Researcher: The target is an O-methyltransferase family 3 protein from the Microgenomates group, possibly just one domain of it: MKTIISDITNRKDFLKGKRTLEIGYPWLSFGAIMALEGIVNKRLRVLELGSGGTTVFFAKNCKNVKSYETNADWYKKVMQKVRKYRNVEIGLGNYKDILRSVMKEPDRHYDIVLIDSDPRATDRLALANTVISKVKIGGWLIVDNYWNFGMDKFNYPKSDILTFDDIVYSGRGTRLIRILA

The starting minibinder is: RERLRRIIRFMEIYFELFLEELEEMFEELESSDDEDDIEELEEEIEEFVETFFREFPKNLRNYLRLFELEEQ

The two are predicted to dock like this:
Amino acid sequence: MKTIISDITNRKDFLKGKRTLEIGYPWLSFGAIMALEGIVNKRLRVLELGSGGTTVFFAKNCKNVKSYETNADWYKKVMQKVRKYRNVEIGLGNYKDILRSVMKEPDRHYDIVLIDSDPRATDRLALANTVISKVKIGGWLIVDNYWNFGMDKFNYPKSDILTFDDIVYSGRGTRLIRILA
Amino acid sequence: RERLRRIIRFMEIYFELFLEELEEMFEELESSDDEDDIEELEEEIEEFVETFFREFPKNLRNYLRLFELEEQ
Repeated sequence: MKTIISDITNRKDFLKGKRTLEIGYPWLSFGAIMALEGIVNKRLRVLELGSGGTTVFFAKNCKNVKSYETNADWYKKVMQKVRKYRNVEIGLGNYKDILRSVMKEPDRHYDIVLIDSDPRATDRLALANTVISKVKIGGWLIVDNYWNFGMDKFNYPKSDILTFDDIVYSGRGTRLIRILA
Repeated sequence: RERLRRIIRFMEIYFELFLEELEEMFEELESSDDEDDIEELEEEIEEFVETFFREFPKNLRNYLRLFELEEQ
């Protein structure tokens, strides 16, 4: 698996959040990206709230990825980028559509769940409270900007929490949360 | 032996990022003629260095803890 270091020509743009879809890597704190590279494999099922470079990353490295996106223009861009992958499903819908869809997902089904939806279009805390039951025991919940967008009020279940603050590029932090019960 | 390789990889990546950004900040400092801009840049560089060394051990510890959890 290639790492972000092996693509040195794109690194400056990537770290500033530019061209992350073209590069196909998660725009999360850098420590969290390294941790994810250590977690992912072709047996893992992924649920993603908010599509982007992470969708490409999961498509390449996991069994499948089911993603939900609220922005129609961004959805079209992501769909074009992932059209060559057969293990990707992206649903386009507003917040209520996505919430309803997530509620229907099977309990304890996903190895990885990412919460990275647009905070202006969705309630991340409500989505997190809904999706947490869909994560397998031993699976991972990933929360970007864990102190913001209402997520500071999230009541974590029994879990192991790995926090990766963006010490080099300030203002970003990601938690990888392994569900124990 | 595997733990040492993970430490080295994490350090290589993080220090490469750190040094690249620091080098850019020094280039900006060297190209500045305005004494107020120079002082401001020096303070930014100091804070950047302090932040890196404060947070790096925490990030490394969590990275290594990941593999401990995977072994359980």

Modeller: All structures and outcomes here are computer predictions, with nothing measured.

Researcher: What does F48L+F56I+N59T+Y63E do to the binder?

Modeller: It is expected to hurt badly, and no reliable binding pose emerges. In the starting design, the binder's second helix sets F48 against target V168, N59 against target F164 and the D165 backbone, and Y63 against target M34 and A35. A charged glutamate plausibly suits that last, nonpolar patch poorly, but any of the swaps could contribute.

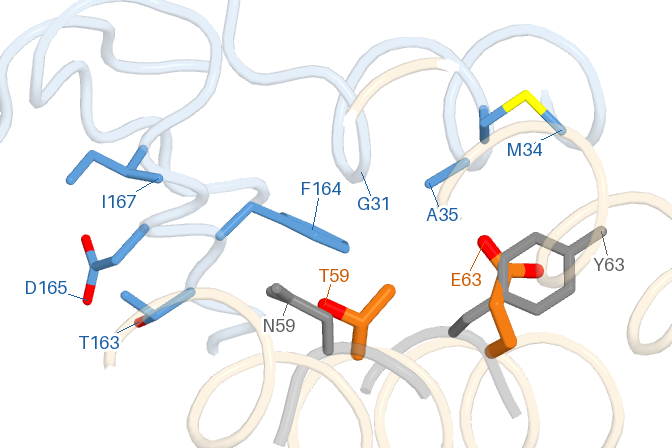
Y63E and N59T near target M34, A35, F164 and D165, with old side chains gray, new ones orange and target residues blue. Here and below, any dashes link polar atoms that lie close in one sampled model; only those that persist from model to model count as bonds in the text.

Researcher: And E20L+N59D+L66F?

Modeller: No real change is expected. On the first helix, L20 replaces a salt bridge to target R11 with packing against R11 and K12. D59 preserves the hydrogen bond to the target's D165 backbone, while F66 gains target G38 but loses W140. The starting design remains the incumbent.

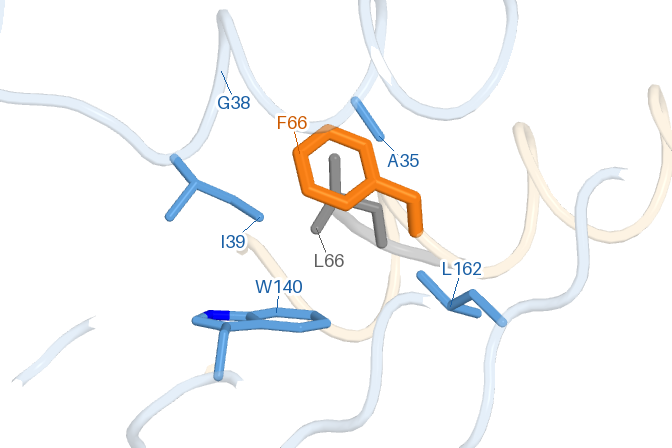
L66F among target A35, G38, I39, W140 and L162.

Researcher: What about E21R+N62D+Y63A?

Modeller: That should hurt severely, leaving the binder's placement uncertain. Binder E21 only grazes the target, but N62 lies on target L162 and F164 and hydrogen-bonds to the T163 backbone. Aspartate lacks asparagine's side-chain donor, and alanine removes the ring that covers target M34 and A35. Either loss could matter.

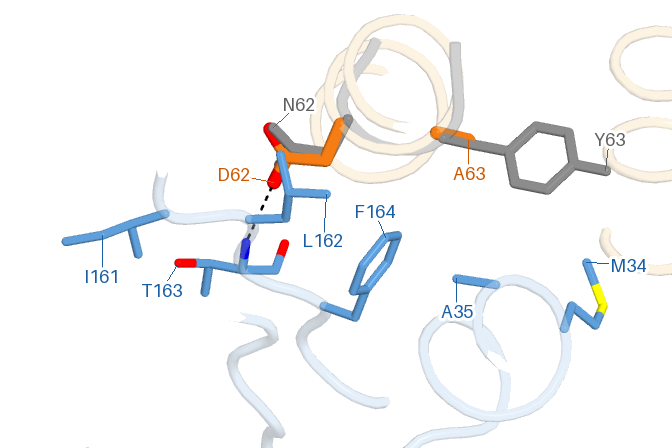
N62D and Y63A beside target M34, A35, L162, T163 and F164.

Researcher: How does E16L+F56L fare?

Modeller: It is expected to hurt, so it is dropped. Binder L16 still touches target R11 but cannot form glutamate's salt bridge. Position 56 has no consistent target contact either way, so any effect there may be indirect. The cause stays unresolved.

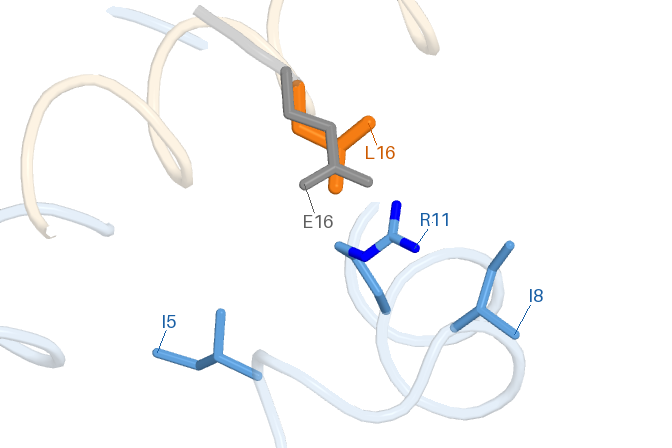
E16L near target I5, I8 and R11.

Researcher: Next is Y14M+E55I.

Modeller: This pair is expected to help and becomes the incumbent. Binder E55 sits near target D165, acid beside acid, whereas I55 packs against D165 and I167. M14 keeps target F30 but gives up tyrosine's contacts with G31 and M34, including a backbone hydrogen bond. Relieving repulsion is a plausible explanation, though neither swap is tested alone.

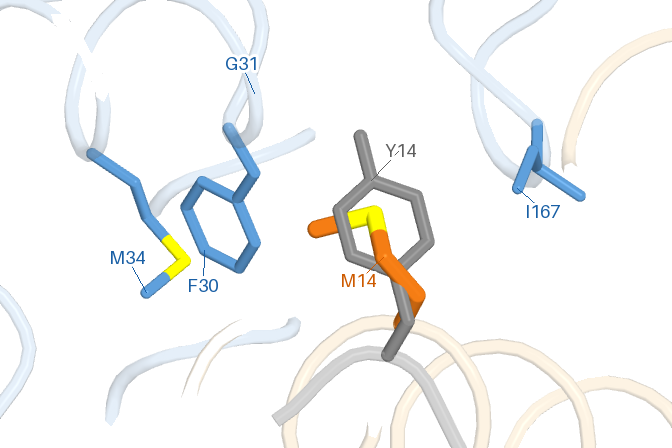
Y14M near target F30, G31, M34 and I167.

Researcher: From there, E21R+I55V?

Modeller: The expected effect is neutral, and the incumbent stays. R21 leans on target V168, and V55 reaches the same D165 and I167 as isoleucine. A smaller branched side chain apparently suffices there.

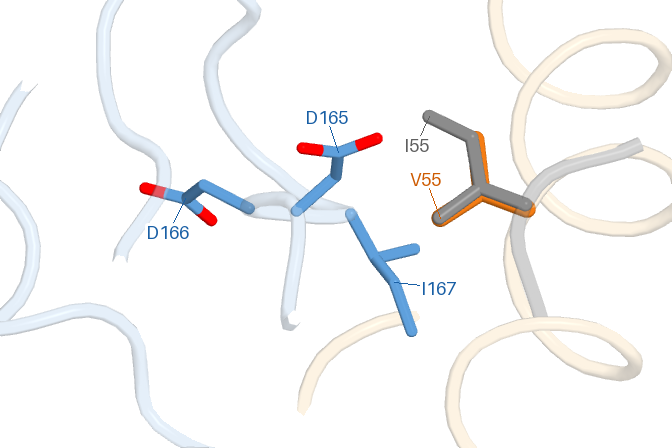
I55V beside target D165, D166 and I167.

Researcher: What happens with R9Y+E16Q?

Modeller: It should make little difference, and neither is kept. Y9 retains target M34 and adds a hydrogen bond to T3, while Q16 loses the salt bridge to target R11. Either these offset each other or that bridge matters little.

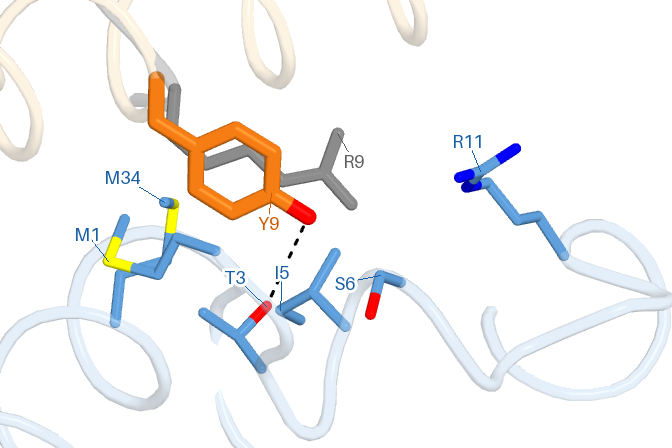
R9Y near target T3, R11 and M34.

Researcher: And E21K+L66H+E70M?

Modeller: These are expected to help, giving a new incumbent. K21 rests on target V168. H66 keeps target A35 but lets go of I39, W140 and L162, while M70 takes up I39 and W140, which glutamate does not pack against. A flexible, nonpolar methionine seems well suited to that patch, but the credit belongs to the set.

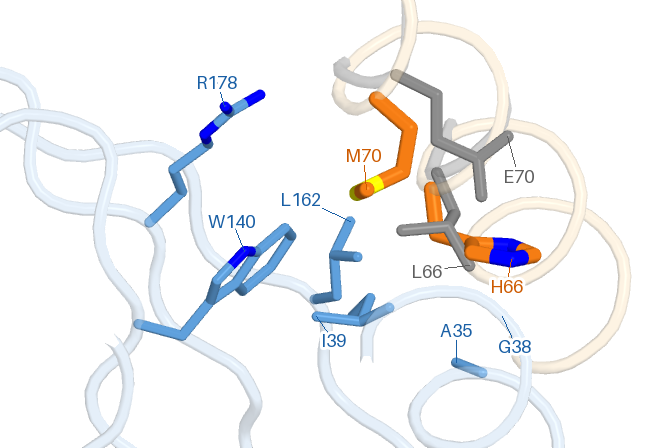
L66H and E70M around target A35, I39, W140 and L162.

Researcher: How about F48Y+N62M?

Modeller: Predicted binding holds level, so the incumbent stands. Y48's hydroxyl hydrogen-bonds to the target's I167 backbone. M62 still covers target L162 and F164 but loses the bond to the T163 backbone, so gain and loss may cancel.

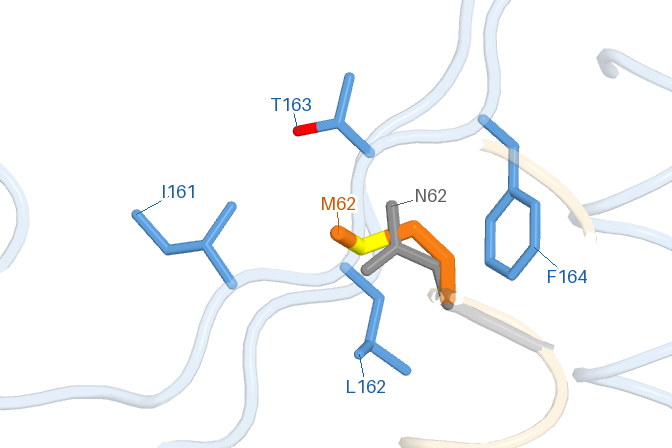
N62M against target L162, T163 and F164.

Researcher: What does E20K+F56L+Y63I give?

Modeller: It is expected to hurt greatly, with no trustworthy pose. In the incumbent, E20 touches target L15, F56 touches I167, and Y63 covers M34 and A35. Isoleucine is nonpolar, so if position 63 is responsible, greasiness alone cannot replace tyrosine's long, flat shape. F56L also appears in an earlier unfavorable round and remains a suspect.

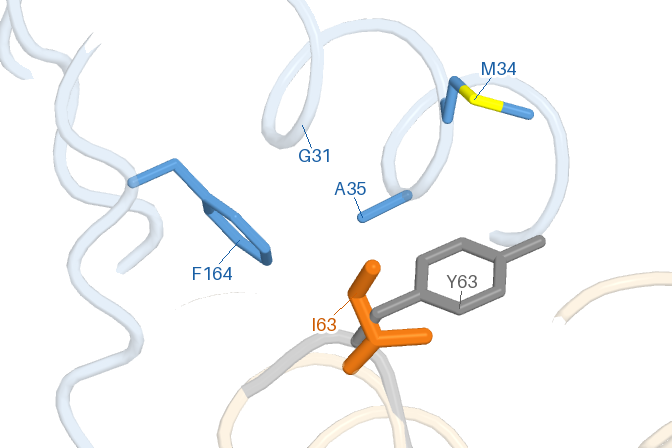
Y63I, overlaid on the earlier design's pose, near target G31, M34, A35 and F164.

Researcher: Then R6K+I13V+N62Q?

Modeller: Expect a draw, with nothing carried forward. Position 6 goes from marginal target contact to none that persists. V13 keeps target I5 and M34, trading S6 for T9. Q62 retains an amide and the hydrogen bond to the target's T163 backbone, suggesting room for a longer side chain.

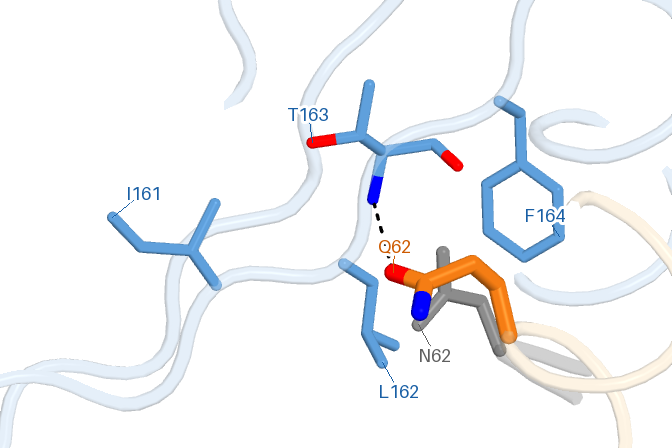
N62Q beside target L162, T163 and F164.

Researcher: And E12R+E20L+N59D?

Modeller: That should neither help nor hurt, and the incumbent continues. Position 12 stays clear of the target, and L20 touches target L15 as glutamate does. D59 keeps its backbone hydrogen bond, though its charge now lies near that of target D165. A new salt bridge from binder R9 to target E37 may compensate.

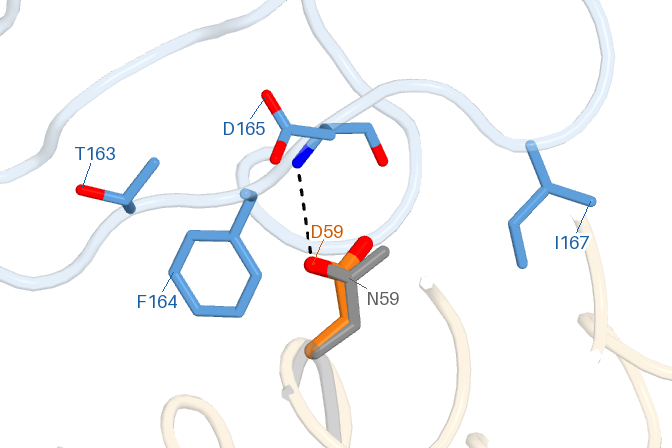
N59D near target F164, D165 and I167.

Researcher: What about R1S+I13V+F48Y+R65K?

Modeller: The combination is expected to help and takes over as incumbent. S1, like the arginine, has no lasting target contact, and V13 keeps only target M34. Y48 bonds to the target's I167 backbone. K65 preserves the salt bridge to target D160 and packing on L162, but loses a bond to the I161 backbone. Y48's bond, this time with N62 intact, may contribute, but the contacts do not clearly explain the gain.

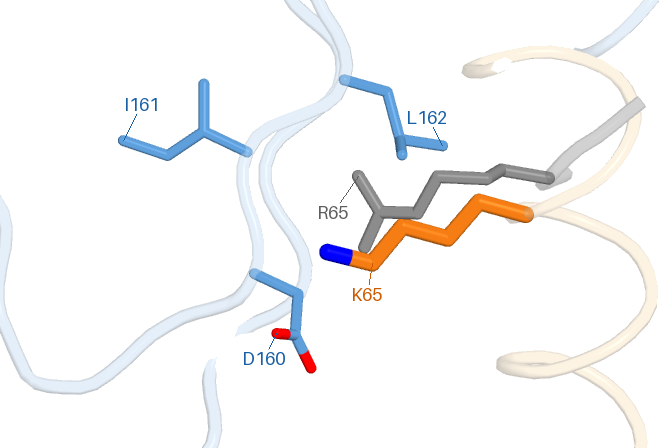
R65K beside target D160, I161 and L162.

Researcher: How does R6A+I55V+Y63T+L69V fare?

Modeller: It should hurt heavily, and no dependable pose is found. Binder R6 is peripheral, and I55V is tolerated in an earlier round. Threonine removes the ring over target M34 and A35, while valine shortens a side chain nestled among target W140, D160, L162 and R178. Those two swaps are the likelier causes.

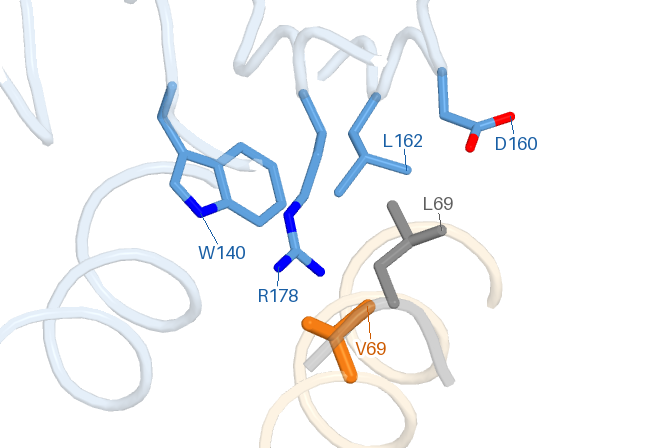
L69V, overlaid on the earlier design's pose, among target W140, D160, L162 and R178.

Researcher: And N62M+L69I?

Modeller: The predicted result is a tie, so neither is adopted. M62 packs along target L162, T163 and F164 without the hydrogen bond, suggesting packing can stand in for it. I69 keeps leucine's neighbors and its backbone bond to target R178.

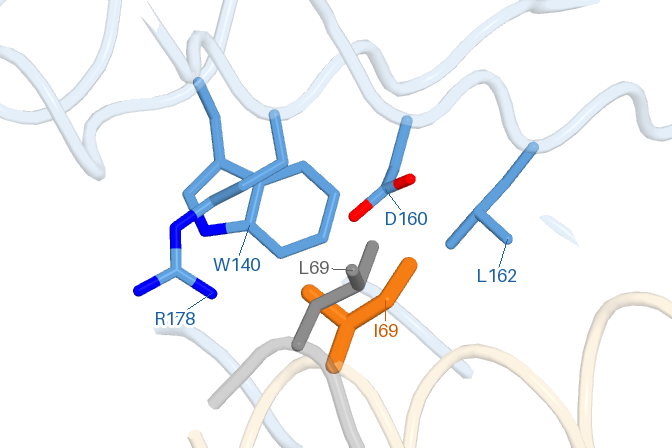
L69I among target W140, D160, L162 and R178.

Researcher: What of L17I+E20K+L69I?

Modeller: No appreciable shift is expected, and the incumbent holds. I17 keeps target F30 and I167 but loses V168, K20 picks up target T9, and I69 again matches leucine's contacts. Both leucine sites seem to accept the isomer.

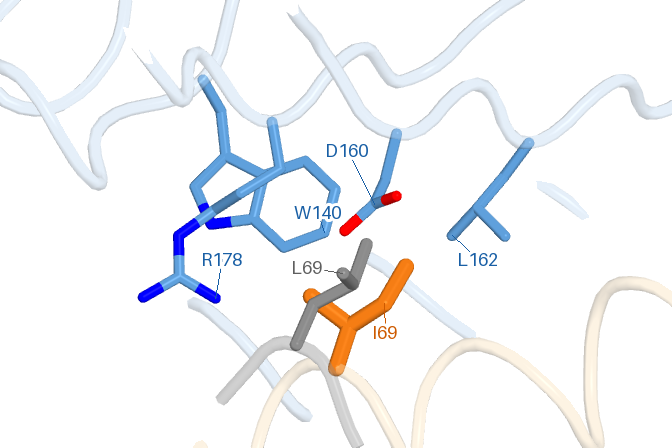
L69I with target W140, D160, L162 and R178 around it.

Researcher: Which design is best overall?

Modeller: The one carrying Y14M+E55I, E21K+L66H+E70M and R1S+I13V+F48Y+R65K. It is predicted to bind far better than the start, with a confidently modelled interface: SERLRRIIRFMEVMFELFLEKLEEMFEELESSDDEDDIEELEEEIEEYVETFFRIFPKNLRNYLKHFELMEQ

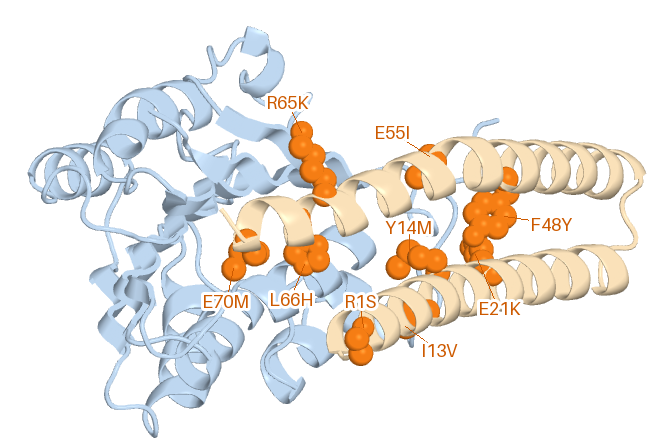
The final complex, target pale blue and binder pale orange, with side chains that differ from the start as orange spheres.

Researcher: So what does this target want from a binder?

Modeller: The predictions favor broad nonpolar packing, supported by hydrogen bonds to the target's backbone. On the binder's first helix, F10, V13, M14 and L17 cover the target surface around F30, M34 and I167.

On the second helix, they favor tyrosine at 48 bonding to the target's I167 backbone, F52 against I167, and isoleucine or valine at 55 beside target D165. Position 59 accepts asparagine or aspartate for the bond to D165's backbone, and 62 accepts asparagine, glutamine or methionine over target L162 and F164. Further along, they favor a positive charge at 65 for target D160, leucine or isoleucine at 69, and methionine at 70 against target I39 and W140, alongside histidine at 66.

Above all, they favor keeping binder Y63 over target M34 and A35. Every round that replaces it loses a reliable pose, although other swaps always come with it. They also suggest avoiding an acid at 55, and caution over shrinking F56 or L69 or putting aspartate at 62.